Student: What surface of the target, Protein THEM6, does this minibinder cover?
Target: MIYLLLASFFKPRLPIVKPENALVMRVLPNDLDINIHMNNGRYLTICDLSRVDMFIRTGLAKTMYKEGWIPVVSEHTMKYKKPLNPFQKYEVTMQITGWDEKSFHMIHTFLVNGKVMAEGTSFGCVLSKSGVIPPEKVMETVTRRLEAKNAGR
Starting binder: HPNRARIRVRVERRVLPDGTVEERDRVELLGELSPAAKAAARRIDPRAFAQAALSSRRGFRRAKRRLERILGGPLPEDITPIQLLRVLAAMKSQ

Co-folded model of the target and the binder:
Amino acid sequence: MIYLLLASFFKPRLPIVKPENALVMRVLPNDLDINIHMNNGRYLTICDLSRVDMFIRTGLAKTMYKEGWIPVVSEHTMKYKKPLNPFQKYEVTMQITGWDEKSFHMIHTFLVNGKVMAEGTSFGCVLSKSGVIPPEKVMETVTRRLEAKNAGR
Amino acid sequence: HPNRARIRVRVERRVLPDGTVEERDRVELLGELSPAAKAAARRIDPRAFAQAALSSRRGFRRAKRRLERILGGPLPEDITPIQLLRVLAAMKSQ
Repeated sequence: MIYLLLASFFKPRLPIVKPENALVMRVLPNDLDINIHMNNGRYLTICDLSRVDMFIRTGLAKTMYKEGWIPVVSEHTMKYKKPLNPFQKYEVTMQITGWDEKSFHMIHTFLVNGKVMAEGTSFGCVLSKSGVIPPEKVMETVTRRLEAKNAGR
Repeated sequence: HPNRARIRVRVERRVLPDGTVEERDRVELLGELSPAAKAAARRIDPRAFAQAALSSRRGFRRAKRRLERILGGPLPEDITPIQLLRVLAAMKSQ
């Protein structure tokens, strides 16, 4: 887990608008439930890893850190279509598809050989000391930081 | 006026017609916080709150008690630290 988070700092940057990422993973013994399939709670943990990878690579993680903001997933829905088996290699993709006045909208997809095994939808908000930061302001702040960095080239 | 807001933690599972299992996890703030409770919730530094709630059992209990005082009532007994952060987010959103 910590190794995956560290690796994100060395991967290519992602665009801030409609970013997409993918992690390639394998079902491990600690991931299994009593039915010898990937535990449902483990899917949520993997979604968190995909989110951290994306936040690091887009500049959102550093922006939130410097601003004193924290991200909170306010709602998450999982649809389990087919189970993941022991030691099965799978891909989890994530997209930030858009936002409303309060929350970012995120989709997660678990794939084995291109077939959808599970899907996640999450709504995330950004908290500050002054309240919930509207996603539009989050986007403006990260964009301004990225533009200032590029201008110093 | 007395604060009438309540927190409901919902984890809902259903089987869709095609056999897909759907699980939905959310926290709801029912009712409206008083103006004083809204102000108190907004004054909470969410980074410091998250650090306290997530770093120790003692820190979690203190964070939980702080939100209960603002709400004027108990939170669910088995609430998790992550769910507690969702409660703070719901309170700050009002």

Tutor: The binder's second strand pairs with the target strand running from H76 to Y80, while its second and fourth helices cover a patch around target I70, V72 and L127. All structures and binding effects here come from computation, not measurement.

Student: The starting design is our incumbent. Binder V27 grazes target S74, and binder L85 rests on target V72. What do V27R and L85K do?

Tutor: Computed binding goes down sharply, with no reliable pose. A charge beside greasy V72 may be costly, though either mutation could be responsible.

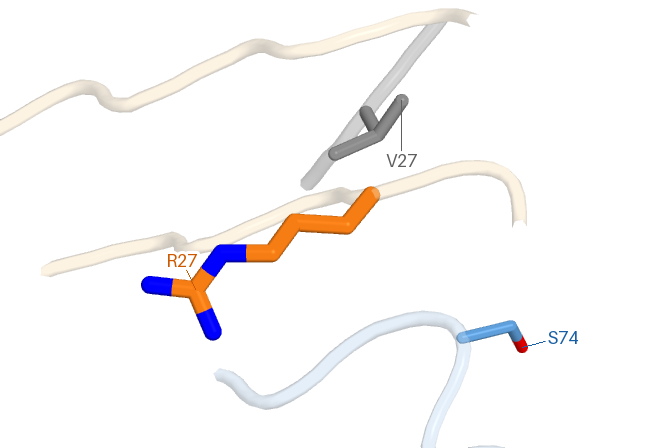
V27R near target S74, with the old side chain gray, the new one orange and target residues blue. Each close-up shows one of several predicted models, with close polar atoms joined by dashes; only those that persist from model to model count as bonds in the text.

Student: And R8V with P46A? R8 has no lasting contact, while P46 nestles against target I70, L127, S128 and K129.

Tutor: Computed binding goes down. V8 stays clear, and A46 keeps only L127, suggesting that proline's ring fills this spot better.

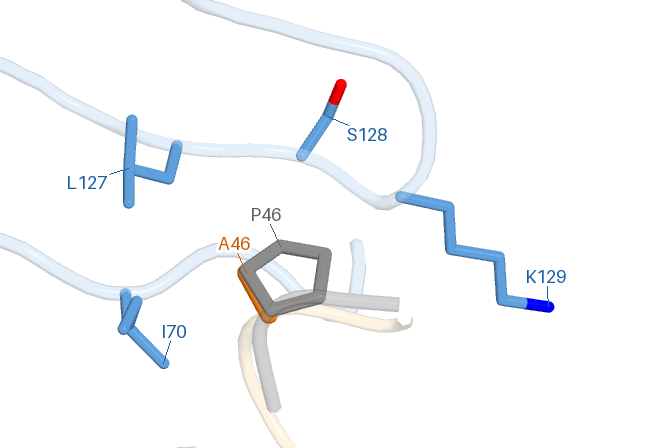
P46A with target I70, L127, S128 and K129.

Student: What about A41V and R66E, where neither original residue steadily touches the target?

Tutor: Computed binding holds about level, so the incumbent stays. Neither replacement engages the target, which probably explains the tolerance.

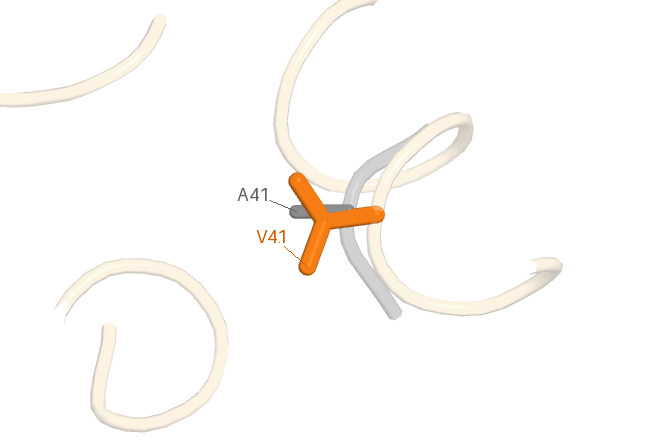
A41V, with no target residue close enough to draw.

Student: Next come D25V and R47Y. D25 pairs backbones with target H76. R47 hydrogen-bonds to the backbone of target M64 and Y65 and lies against Y65, G68 and I70.

Tutor: This variant's computed binding goes far down, and its placement is uncertain. Tyrosine probably cannot reproduce arginine's hydrogen bonds, but D25V may also contribute.

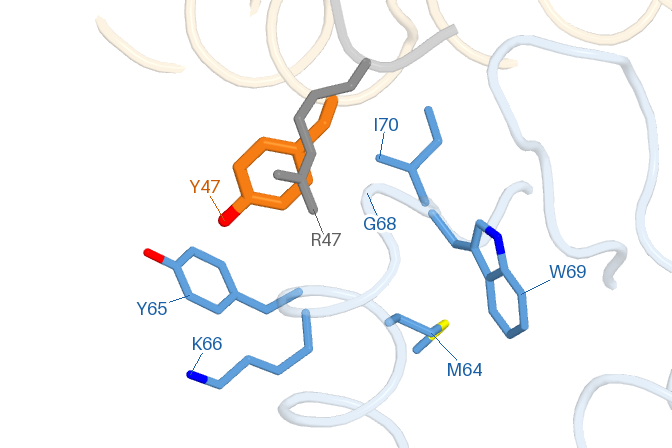
R47Y with target M64, Y65, G68 and I70.

Student: How about T20M and E23A? T20 touches target K79 and K81; E23 pairs backbones with target M78 and leans on Y80.

Tutor: Computed binding goes down steeply. M20 keeps both lysine contacts, and A23 keeps the pairing but loses Y80. Side-chain reach may therefore matter alongside strand pairing.

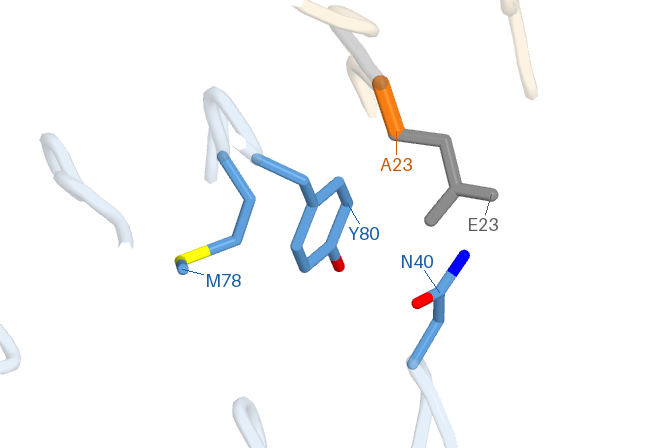
E23A with target N40, M78 and Y80.

Student: V21 meets target Y80 through backbone and side chain, and L88 sits on target L127. What follows from V21Y and L88K?

Tutor: Computed binding goes a long way down, leaving no trustworthy pose. Tyrosine might crowd Y80, or lysine might spoil a hydrophobic contact.

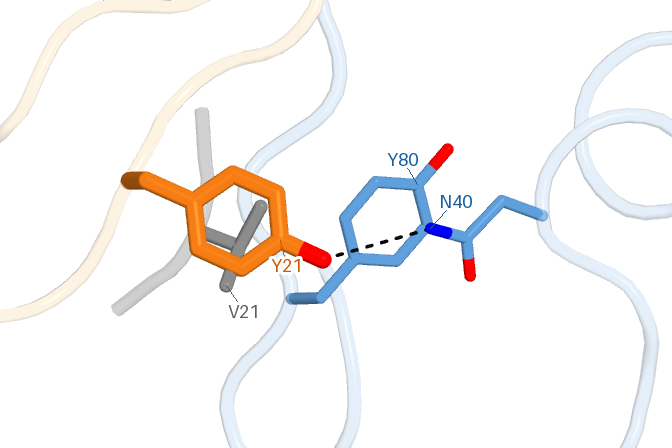
V21Y with target N40 and Y80.

Student: Take R47E with S93D. R47 holds the backbone of target M64 and Y65, and S93 brushes target K102 and V132.

Tutor: Computed binding goes down heavily. D93 packs against both neighbors and forms a salt bridge with K102, but E47 retains only I70. Glutamate cannot donate hydrogen bonds to backbone carbonyls, a loss that plausibly outweighs the bridge.

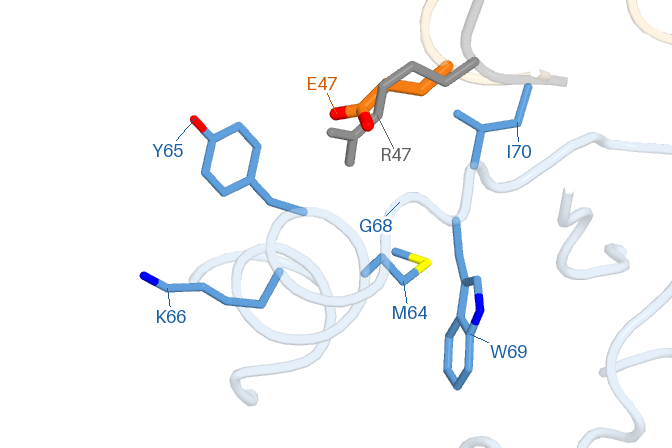
R47E with target M64, Y65, G68 and I70.

Student: And R47I with K92Y? Like R47, K92 hydrogen-bonds to target backbone, in its case at S128.

Tutor: Down goes computed binding, by a wide margin. I47 touches target G68 and I70, and Y92 touches target L127 and G131, but the hydrogen bonds vanish at both positions. Packing seems a poor substitute.

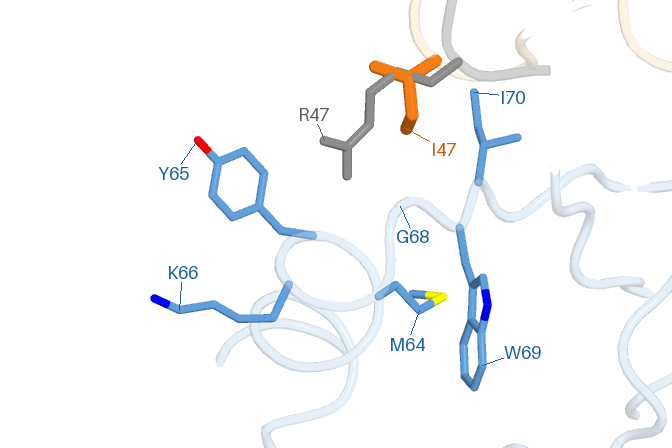
R47I with target M64, Y65, G68 and I70.

Student: What if K92Y accompanies R86E? R86 hydrogen-bonds to the backbone of target V73, as K92 does to S128.

Tutor: Computed binding goes down greatly, without a dependable pose. Glutamate might be repelled by target E75, though K92Y clouds that inference.

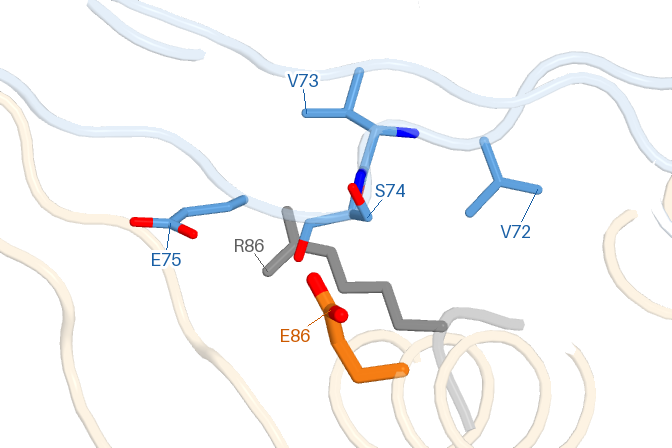
R86E laid onto the incumbent's pose, with target V72, V73, S74 and E75.

Student: A50 only skims target I70, and S93 skims target K102 and V132. How do A50E and S93A fare?

Tutor: Computed binding goes up, and this variant becomes the incumbent. E50 now packs against I70, probably through its carbon stem, while A93 just brushes V132. The extra packing could explain the gain, but neither mutation appears alone.

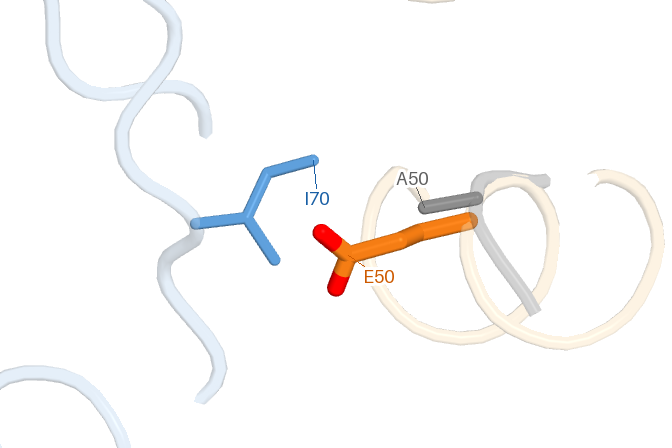
A50E beside target I70.

Student: Then E23Y and L85F? In this incumbent, E23 hydrogen-bonds to target N40 besides meeting M78 and Y80, and L85 hardly reaches target V72.

Tutor: Computed binding goes down. F85 packs on V72 and Y23 keeps M78 and Y80, but the N40 bond disappears, as does binder V21's packing on Y80. The rings may be too bulky here.

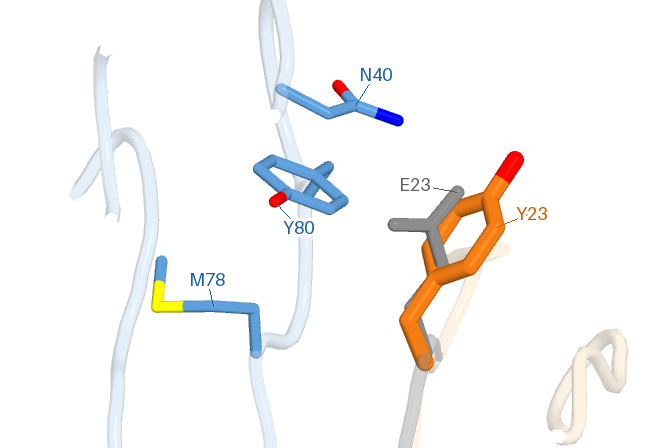
E23Y with target N40, M78 and Y80.

Student: E22 lies across target T77 and K79, and A89 against target V72 and L127. What comes of E22F and A89V?

Tutor: Computed binding is essentially unchanged, and the incumbent stands. F22 keeps the same neighbors, and V89 adds target C125. Both sites seem to have spare room, with no net reward for filling it.

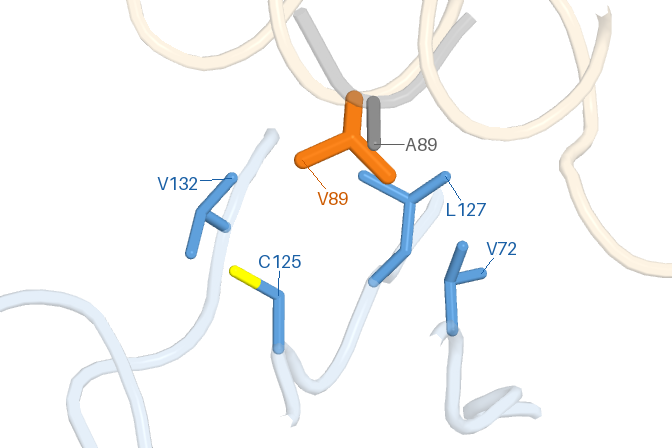
A89V with target V72, C125, L127 and V132.

Student: What about D45E and R47K? D45 touches target K129, and R47 still bonds to the backbone of target M64 and Y65.

Tutor: Computed binding goes down. E45 only grazes target G68 and K129, and K47 keeps just I70. Charge alone appears insufficient: lysine lacks arginine's reach and its flat, branched set of hydrogen-bond donors.

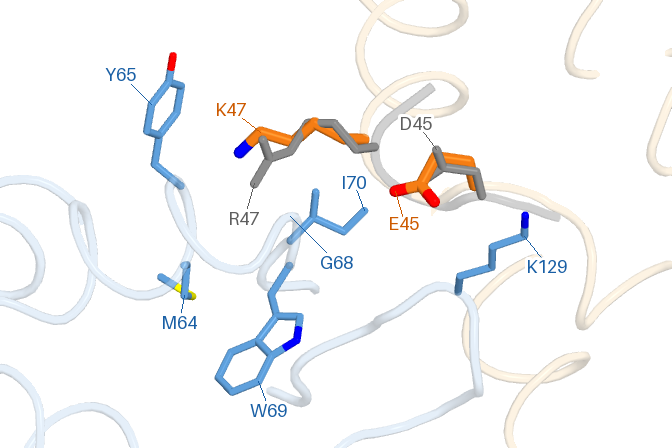
R47K and D45E with target M64, Y65, G68, I70 and K129.

Student: Consider D25V with E50G. D25 pairs with target H76, and E50 rests on target I70.

Tutor: For this pair, computed binding goes down drastically. V25 preserves the backbone pairing, but G50 loses I70. Glycine may also loosen the helix carrying binder P46 and R47.

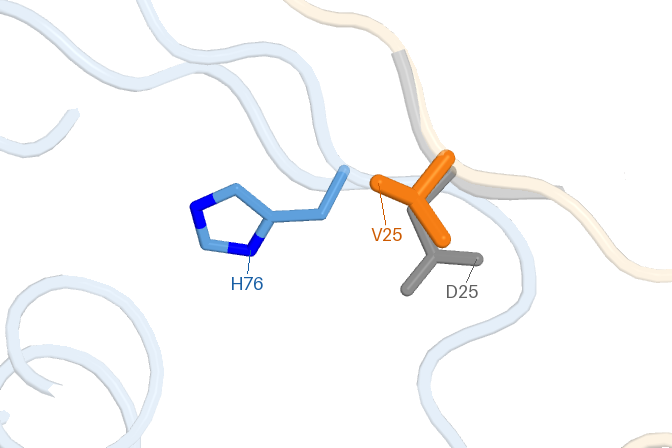
D25V beside target H76.

Student: And R24L with R86L? R24 forms a salt bridge with target E75, and R86 bonds to the backbone of target V73.

Tutor: Computed binding goes far down, and no convincing pose emerges. Leucine cannot pair with E75's charge, a plausible cause, though the two effects cannot be separated.

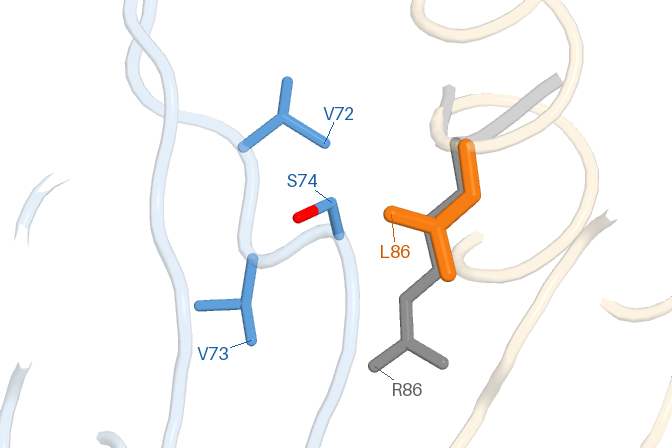
R86L laid onto the incumbent's pose, with target V72, V73 and S74.

Student: How do D25E and L85M compare? D25 pairs with target H76, and L85 sits at the fringe of target V72.

Tutor: Computed binding goes up, giving a new incumbent. E25 keeps the pairing, and M85 packs against V72. Flexible methionine may fit better than leucine or rigid phenylalanine, although E25 could share the credit.

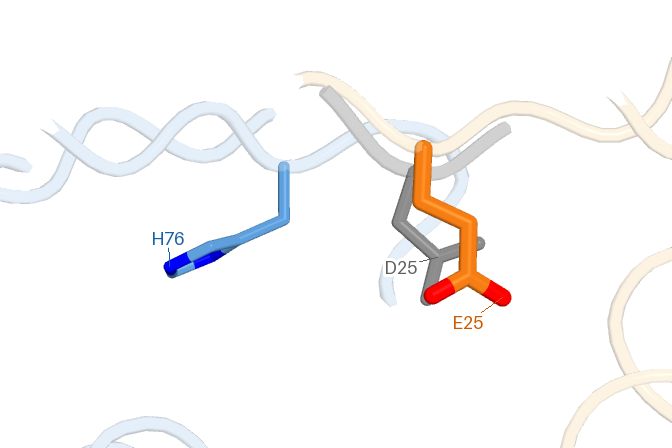
D25E beside target H76.

Student: What happens with E23D and E50D? E23 meets target M78 and Y80, and E50 meets target I70.

Tutor: With both acids shortened, computed binding goes down. D23 keeps those contacts, but D50 falls short of I70. Binder R47 also loses its backbone bonds and sits near the like charge of target K129, hinting that E50 helps position it.

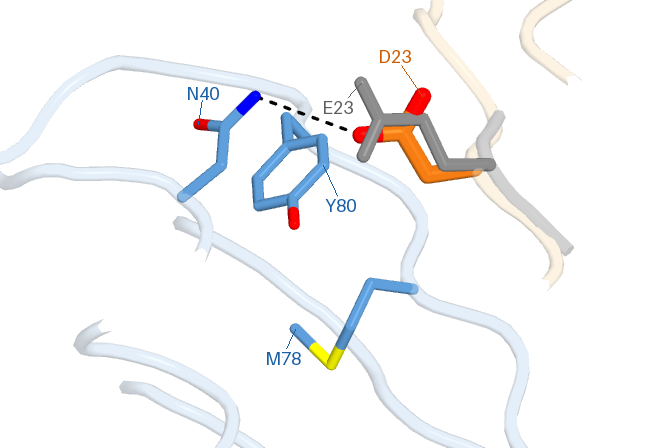
E23D with target N40, M78 and Y80.

Student: And I82K with R86M? I82 has no stable contact, while R86 bonds to the backbone of target V73.

Tutor: Computed binding goes up, making this the incumbent. K82 grazes target L44, M86 lightly touches target V72 through E75, and binder R42 gains a contact with target S130. The V73 bond is apparently dispensable, but these slight contacts do not clearly explain the gain.

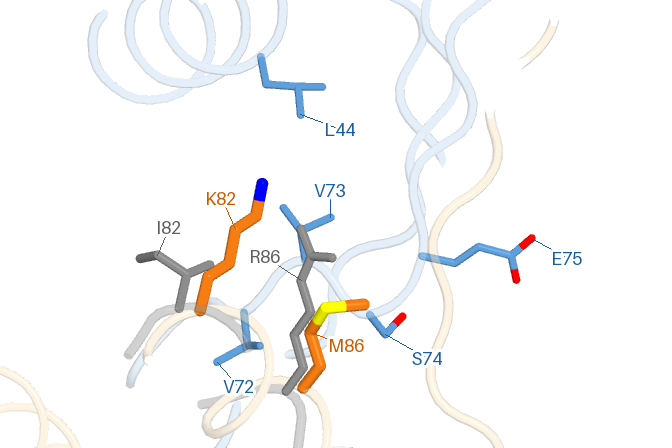
R86M and I82K with target L44, V72, V73, S74 and E75.

Student: Which design is best overall?

Tutor: That one, carrying D25E, A50E, I82K, L85M, R86M and S93A. Its computed binding is far above the start, and its interface is confidently predicted.
Final binder: HPNRARIRVRVERRVLPDGTVEERERVELLGELSPAAKAAARRIDPRAFEQAALSSRRGFRRAKRRLERILGGPLPEDITPKQLMMVLAAMKAQ

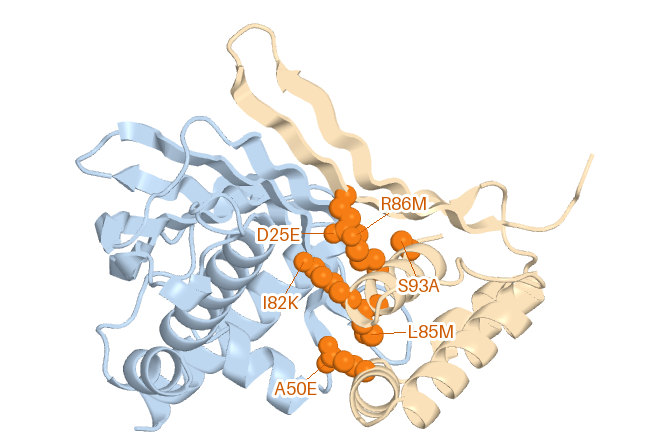
The final complex, with the target pale blue, the binder pale orange and the changed side chains as orange spheres.

Student: So what does this target want from a binder?

Tutor: The predictions favor a strand pairing through binder positions 21, 23 and 25 with target Y80, M78 and H76, with compact valine at 21, glutamate at 23 and 25, and arginine at 24 facing target E75.

On the second helix, they favor P46 against target I70 and L127, R47 bonding to the backbone of target M64 and Y65, and E50 reaching I70. On the fourth, they favor nonpolar M85, L88 and A89 over target V72 and L127, with K92 bonding to target S128. Methionine at 86 suits the best design too.

They argue against replacing R47, shortening 46 or 50, putting lysine at 85 or 88, and putting aromatic rings at 21, 23 or 92. Every mutation came paired with another, so each single-position preference remains an inference.